Design review of a minibinder against Blastopirellula CutA

This site on the divalent-cation tolerance protein CutA from Blastopirellula asks a binder to grip a largely polar surface. Acidic side chains and exposed backbone groups, which water already satisfies well, lie among a few aromatic and aliphatic residues. All structures and binding effects described here are computed, and none has been measured.

Target sequence: MEAIIIYTTAASMEEAEHIADALVSGRLAACVQIMPGVRSVYNWRGKISQSEEVLCVIKTEAKRFKEIAQTVEQIHSYDVPELVAVPIVHGSINYLSWLNDQVGTES

Starting binder, 74 residues: NLSREERERREKLRLIAEVIKLAKAILRELGIEDRDPEGREVMKAVIAEAQKMNNRALRRFIEALKRIVAALRQ

Folding the sequences together gives this model.
């Protein structure tokens, strides 16, 4: 098992909730934490832009990344949404066992 | 065997995804960028309203959106 955290940002709380529901109900993610109140600063079409966004913190396994990315890209309001992953280098045994039970092999 | 409620919920997720796809197509035909304030507000409103709809209303909304896309492409 290779546990990972995936970050994606949504334009609204409602969108973040839709993404979370799709991923958890599809057993692609064990958990999605939704954090509103994110202020994003970025270059958009040659101009520094700011927006309020909602951060999704997705707990899953590396084998699910491609399917999660495909799902998010299909339902996200942005054409190119943020989808980046970091490894979970340490986790409690009981938590990682639970995570694996949620998204472990069933494909 | 899924309950009626669970089948309706899974169908709703698929229907909302279709609404989002069609709304994005409409914005693209109108030249409205997804990260510009106008595009962001439209998509936020569409998603918020779609979540309030039942599946029958969502299917009718999808049909209306398809007609708009077709009209914009003619």
């Amino acid at each position: 098992m290779e546990a990972i955290i995936i970050y994606t940002t949504a334009a609204s709380m409602e969108e973040a909730e839709h993404i979370a529901d799709a991923l958890v109900s599809g057993r692609l993610a064990a958990c999605v934490q939704i954090m509103p109140g994110v202020r994003s600063v970025y270059n958009w079409r040659g101009k520094i832009s700011q927006s309020e966004e909602v951060l999704c913190v997705i707990k899953t396994e590396a084998k699910r990344f491609k399917e999660i990315a495909q799902t998010v890209e299909q339902i996200h309001s942005y054409d190119v949404p943020e989808l980046v992953a970091v490894p979970i280098v340490h986790g409690s045994i009981n938590y990682l066992s639970w995570l694996n039970d949620q998204v472990g092999t069933e494909s | 065997n899924l309950s009626r409620e669970e089948r309706e919920r899974r169908e709703k997720l698929r229907l909302i995804a279709e609404v989002i796809k069609l709304a994005k197509a409409i914005l693209r035909e109108l030249g409205i960028e997804d990260r510009d304030p106008e595009g962001r507000e439209v998509m936020k409103a569409v998603i918020a309203e779609a979540q309030k709809m039942n599946n029958r209303a969502l299917r009718r909304f999808i049909e209306a959106l398809k007609r708009i896309v077709a009209a914009l492409r003619q």

The binder meets the target through helix 1, the following loop and helix 2. Every mutation is in the binder, and each mutant is made from and compared with the incumbent, the best design up to that point.

K44F replaces a helix 2 lysine that rests against target A11 and S12. The predicted interface is far less stable, and the starting design stays. No reliable bound arrangement emerges, but a rigid ring may fit poorly where a flexible chain lay along the target loop.

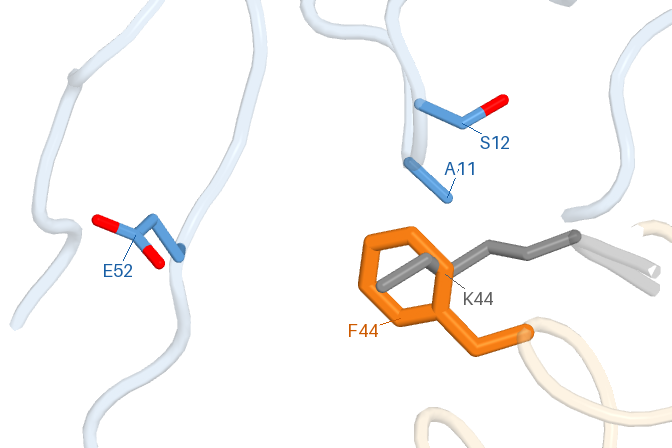
Binder mutation K44F near target A11, S12 and E52, with the old side chain gray, the new one orange and target residues blue. Only one of the repeated predictions is pictured each time, with dashes for its possible hydrogen bonds; some don't hold up in repeat predictions, and the text doesn't count them.

I20F enlarges a helix 1 isoleucine that sits against target I75. In the model, this variant looks like a much worse binder than the incumbent. Its placement is uncertain, so crowding by the ring is only an inference.

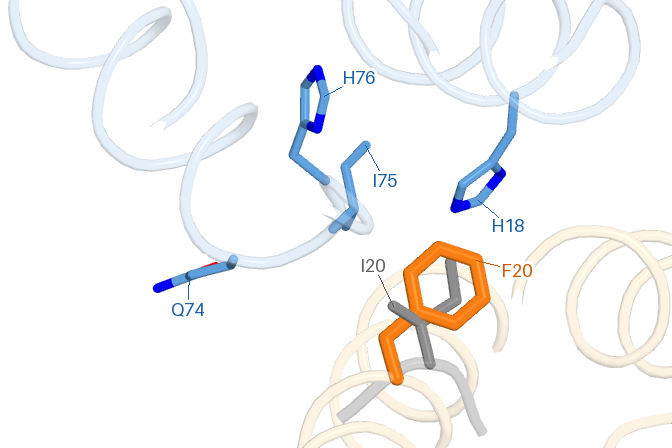
Binder mutation I20F with target H18, Q74, I75 and H76.

I47N puts an amide in helix 2 where isoleucine lies against target E14 and E15. Its predicted effect is to reduce binding, and the new contacts cannot be assigned. Glutamates have nonpolar stems beneath their charges, which isoleucine probably covers better than asparagine can.

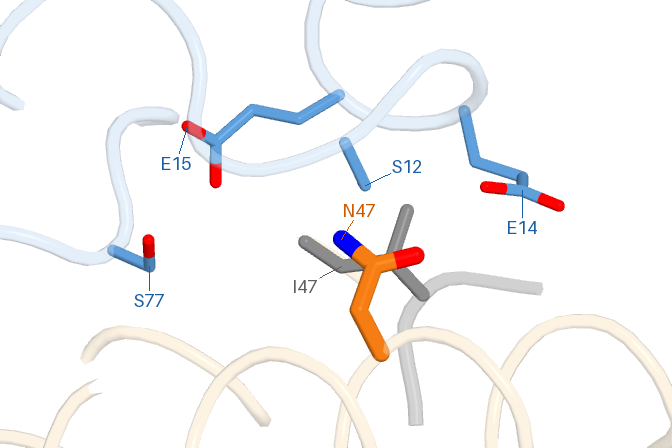
Binder mutation I47N with target S12, E14, E15 and S77.

L13F changes a helix 1 leucine that touches target D21. The computed interface is more stable, and this mutant becomes the incumbent. The ring reaches target A22, T71 and I75, plausibly a more suitable setting for a hydrophobic group. Elsewhere, binder Q51 moves its hydrogen bond from the target E14 backbone to H18, and binder K44 exchanges target A11 for E14.

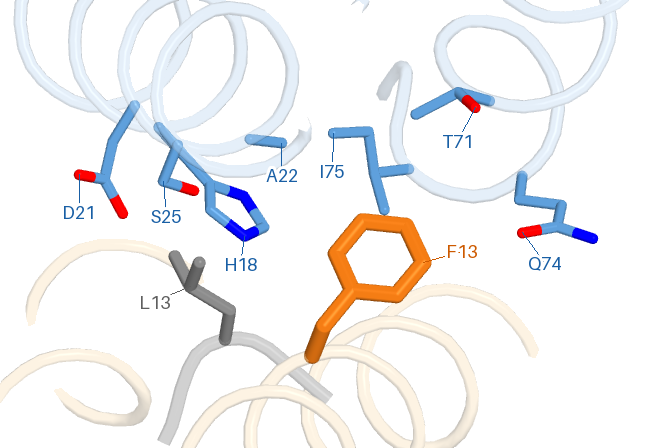
Binder mutation L13F with target residues including D21, A22, T71 and I75.

E33R+R35L+A48L alters the loop and helix 2. Binder E33 forms a salt bridge with target R45, binder R35 lies against target W44 and Y78 and hydrogen bonds to the V80 backbone, and binder A48 touches target E14. The variant is modelled as a far worse binder than the incumbent, with no dependable geometry. Facing target R45 with another positive charge could contribute, but the three effects cannot be separated.

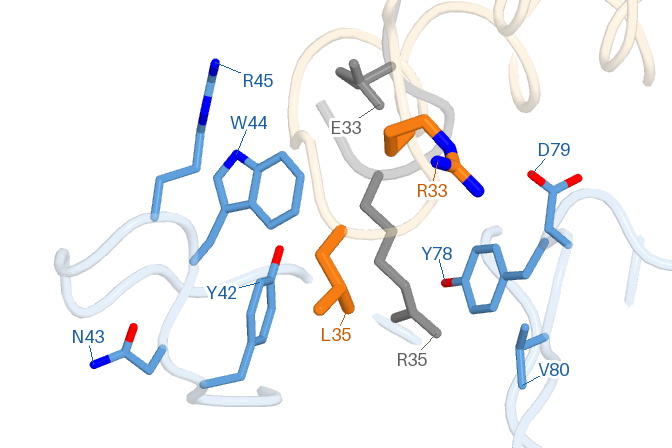
Binder mutations R35L and E33R with target residues including W44, R45, Y78 and V80.

D34T removes a loop aspartate that touches target Y78 and bonds to the backbone of target D79, close to that residue's negative charge. The mutation is expected to reduce binding. Threonine keeps the backbone bond but gives up the Y78 contact, while binder K24 loses its salt bridge to target D79 and binder R35 its bond to target V80. These losses may outweigh the relief of repulsion and a new salt bridge from binder R35 to target E53.

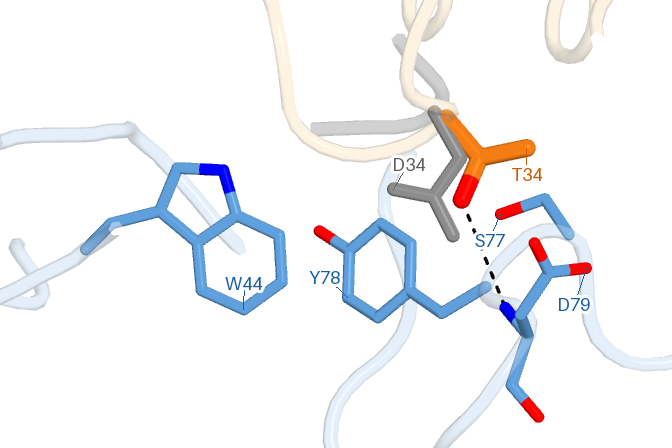
Binder mutation D34T with target W44, S77, Y78 and D79.

K24H+R35L+D36K spans helix 1 and the loop. Binder K24 bonds to the backbone of target H76 and Y78, touches S77 and pairs with D79. Binder R35 engages target W44, Y78 and V80, while binder D36 only grazes W44. The predicted interface is much less stable, and the binder cannot be placed with confidence. Losing two long hydrogen bond donors is a possible cause, though no single mutation can be blamed.

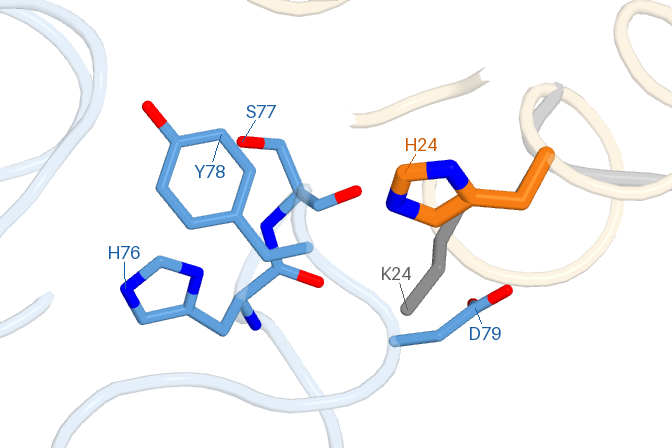
Binder mutation K24H, laid onto the earlier design's pose, with target H76, S77, Y78 and D79.

A17S adds a hydroxyl to a helix 1 alanine in marginal contact with target Q74 and I75. By prediction, the variant is a worse binder than the incumbent. Serine gains a hydrogen bond to target H18, but among other shifts binder F13 leaves target T71 and binder K24 loses its bond to the target Y78 backbone. The new bond perhaps fails to pay for the rearrangement in this background.

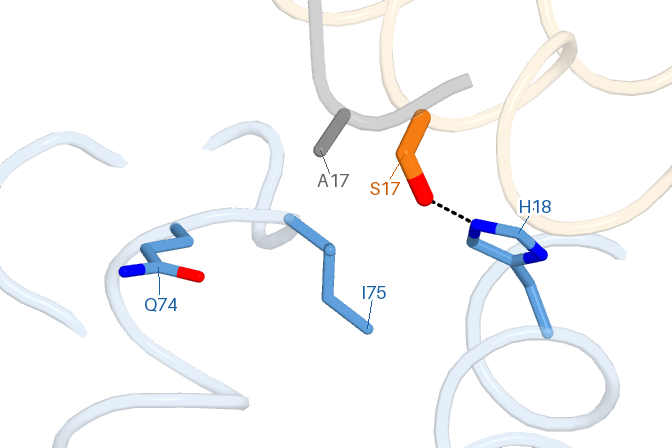
Binder mutation A17S with target H18, Q74 and I75.

F13I+A17S+D34T combines the serine and threonine with a smaller residue at position 13. Beforehand, binder F13 contacts target A22, T71 and I75, binder A17 skims target Q74 and I75, and binder D34 engages target Y78 and D79. The computed effect is improved binding, and all three mutations carry forward.

Binder I13 now lies on target D21 and A22, binder S17 bonds to target H18, and binder T34 bonds to the target S77 backbone. Binder I20 also gains target H18, binder K21 gains target Q74, and binder K24 trades the backbone of target Y78 for that of E73. Since two of these mutations were unfavorable alone, the set may act together by reseating helix 1. F13I is not tested alone, so its share is unknown.

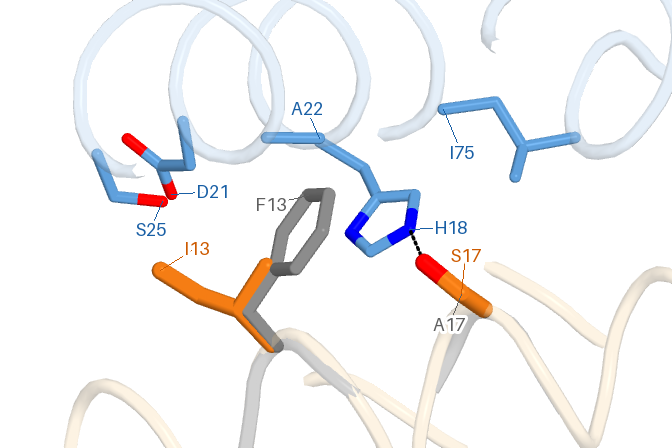
Binder mutations F13I and A17S, with the old binder laid onto the new pose, near target H18, D21, A22, S25 and I75.

E49R reverses the charge of a helix 2 residue with no persistent target contact. The modelled interface is about as stable as before, and the incumbent stays. Arginine likewise finds no partner, which probably explains the indifference, although binder Q51 gains some packing against target E14.

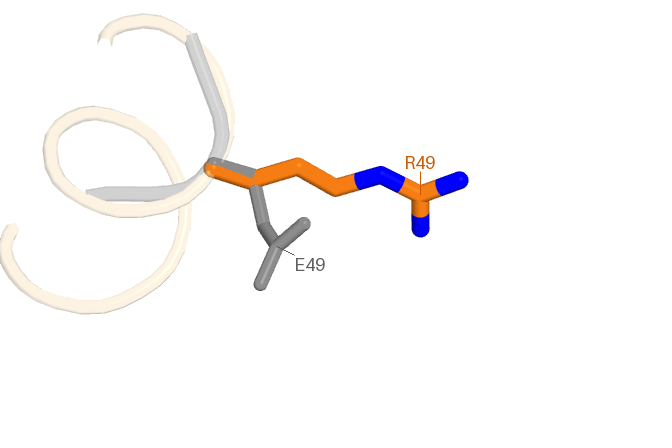
Binder mutation E49R, with no target residue close enough to draw.

I13M+I16V+R40S changes both contacting helices. Binder I13 touches target D21 and A22, binder I16 touches target H18, and binder R40 hydrogen bonds to target Y78 and the backbone of A11 and E52. The variant looks like a far worse binder in the prediction, which settles on no trustworthy pose. Serine is presumably too short to replace the arginine's network, but the helix 1 mutations may also matter.

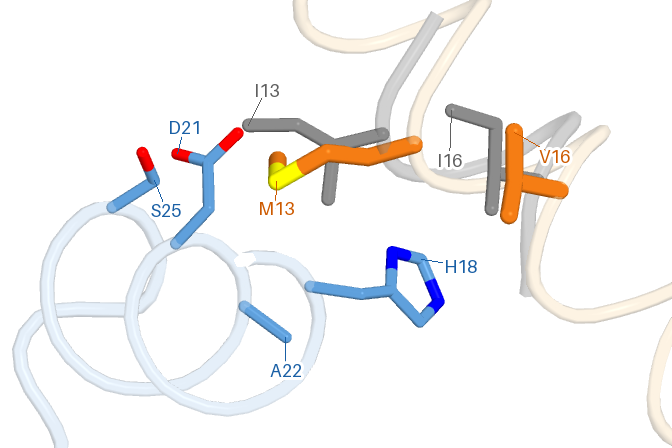
Binder mutations I13M and I16V with target H18, D21, A22 and S25.

T34Y puts an aromatic ring in the loop where threonine bonds to the target S77 backbone. It is predicted to reduce binding. Tyrosine spreads across target W44, Y78, D79 and V80, but the hydrogen bond is gone. Broader contact apparently does not make up for that polar link.

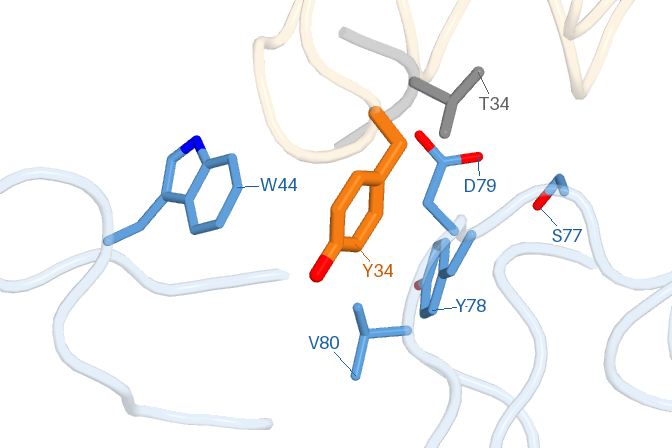
Binder mutation T34Y with target W44, S77, Y78, D79 and V80.

Q51K places a positive charge on helix 2, where glutamine bonds to the target E14 backbone. The predicted interface is more stable, and the mutant becomes the incumbent. Lysine lies along target E14 and forms a salt bridge with target E17. Its long stem and charged tip seem well matched to this acidic helix.

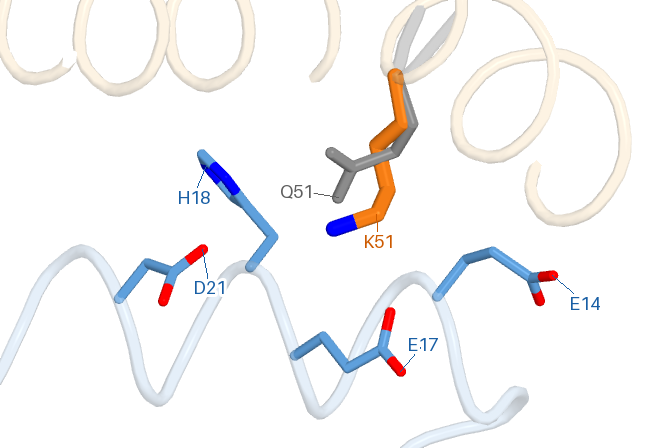
Binder mutation Q51K with target E14, E17, H18 and D21.

I20N makes a polar residue of the helix 1 isoleucine that now contacts target H18 and I75. The computed variant looks like a far worse binder than the incumbent. Asparagine bonds to the target I75 backbone, but the original packing disappears, as do the contacts of binder K21 with target Q74 and binder K44 with target A11. A fitted nonpolar group is probably worth more here than a hydrogen bond.

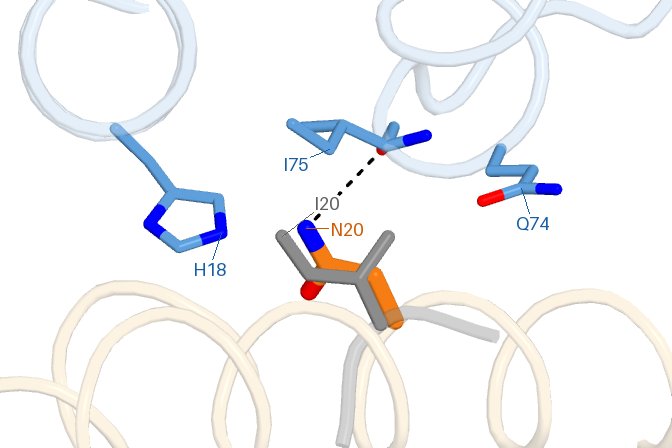
Binder mutation I20N with target H18, Q74 and I75.

E33Y+D36Y+M43Y brings tyrosines into the loop and helix 2. Binder E33 touches target W44 and pairs with R45, binder D36 hydrogen bonds to target W44, and binder M43 rests on target S77. The expected effect is a large loss of binding. Without a credible bound structure, added bulk and lost polar partners both remain possible causes.

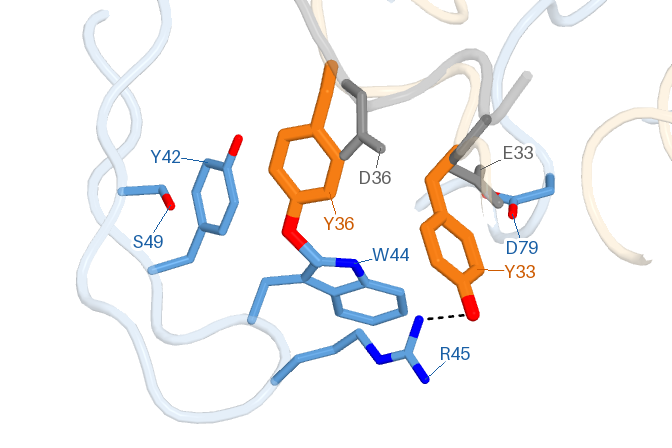
Binder mutations E33Y and D36Y with target Y42, W44, R45, S49 and D79.

P37E replaces a proline at the start of helix 2 that makes no lasting contact with the target. The interface is predicted to be about as stable as before, so the mutation is not kept. Binder K51 adds a bond to the target E14 backbone, but the glutamate itself stays unengaged, a likely reason that little changes.

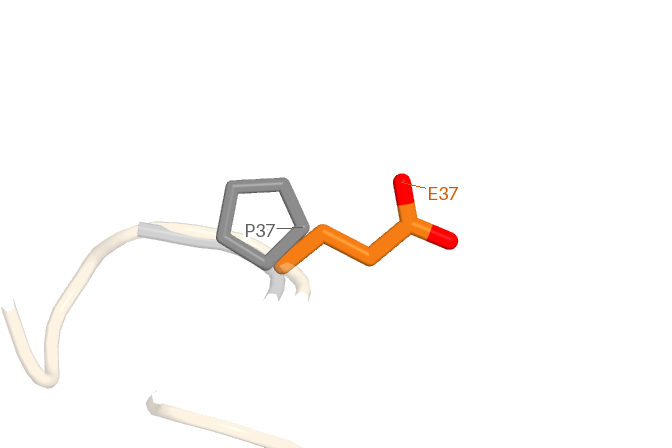
Binder mutation P37E, with no target residue near enough to show.

K66R exchanges one basic residue for another on helix 3, off the interface. The model makes it neither a better nor a worse binder, and the incumbent stands. Arginine keeps the charge and gains no stable contact, consistent with that result.

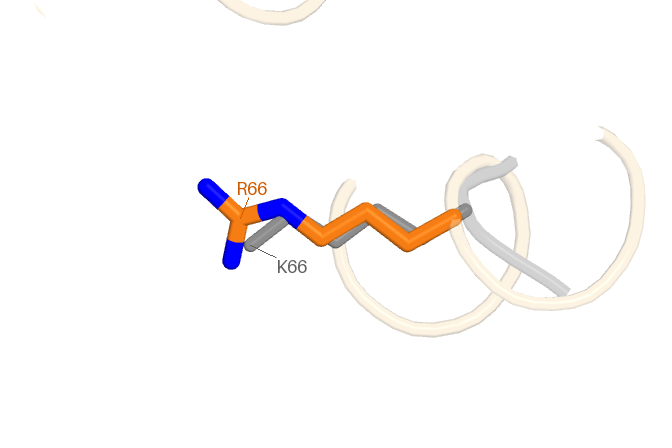
Binder mutation K66R, with no target residue within drawing range.

V19I slightly enlarges a helix 1 residue that has no regular partner on the target. It does essentially nothing to predicted binding and is not carried forward. Isoleucine does not engage the target either, and the binder presumably accommodates the extra carbon.

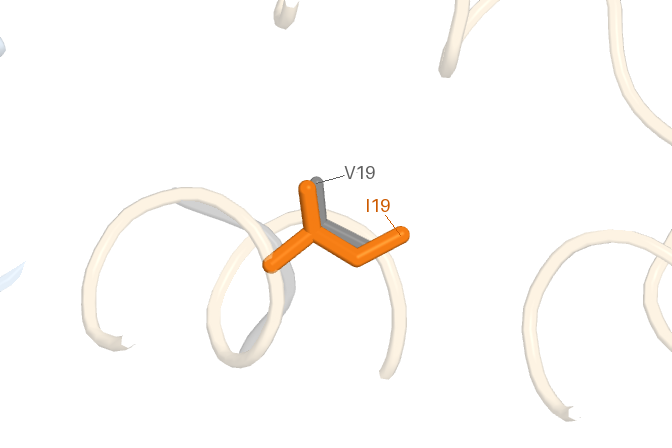
Binder mutation V19I, with no target residue close enough to appear.

I20F returns in the current background, where the helix 1 isoleucine touches both target H18 and I75. The modelled interface is far less stable. The ring keeps target I75 but contacts E15 in place of H18, while binder I47 loses target E15 and binder A48 loses target E14. This suggests that extra bulk at position 20 intrudes on the packing of helix 2.

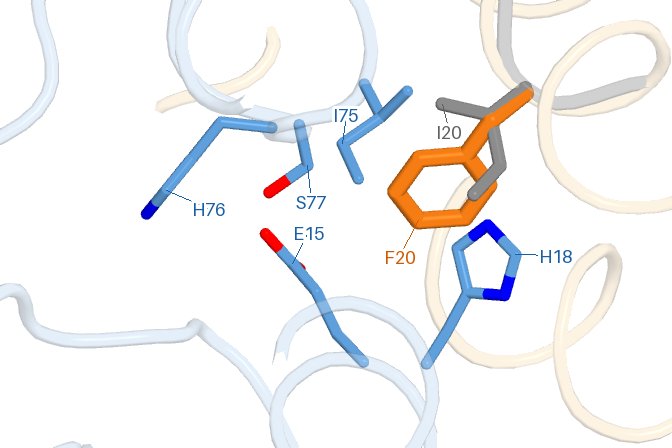
Binder mutation I20F with target E15, H18, I75, H76 and S77.

The best design overall is the incumbent established by Q51K, which differs from the start by L13I+A17S+D34T+Q51K. It is predicted to bind far better than the starting design, and its interface is modelled with confidence.

Final binder sequence: NLSREERERREKIRLISEVIKLAKAILRELGIETRDPEGREVMKAVIAEAKKMNNRALRRFIEALKRIVAALRQ

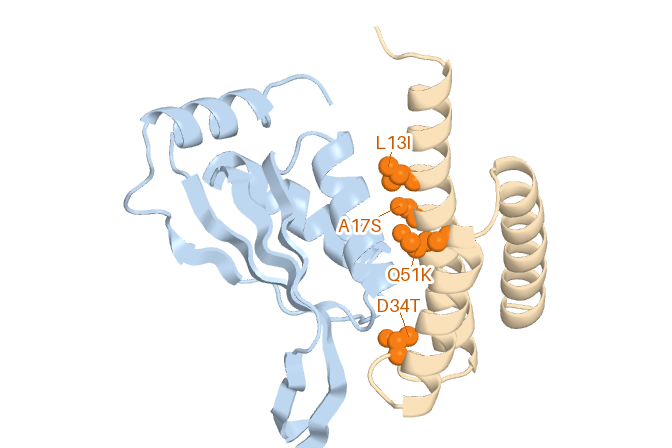
The final complex, with the target pale blue, the binder pale orange and side chains that differ from the start as orange spheres.

On helix 1, the predictions favor medium-sized aliphatic residues at binder positions 13, 16 and 20, covering target H18, D21, A22 and I75. Position 20 is the clearest case, since both a ring and an amide fare far worse than isoleucine. Position 13 can also take phenylalanine. The small hydrogen bonding residues S17 and T34 of the binder are favored as a set with I13, and should not be assumed to help separately.

On helix 2, the predictions favor lysine at 44 against target A11 and S12, isoleucine at 47 over target E14 and E15, and lysine at 51 within reach of target E17. The best model also retains salt bridges from binder R9, R28 and E33 to target D21, D79 and R45 respectively, bonds from binder K24 and R40 to the target backbone, and contacts from binder R35 and D36 to target W44. None of these latter residues is mutated alone, so their individual worth is uncertain.

The mutations tried at binder positions 19, 37, 49 and 66, which lack steady target contacts, offer no predicted gain. The changes to avoid, on this evidence, are aromatic bulk at 20, 34 or 44, a polar amide at 20 or 47, and the replacement of several charged contact residues at once.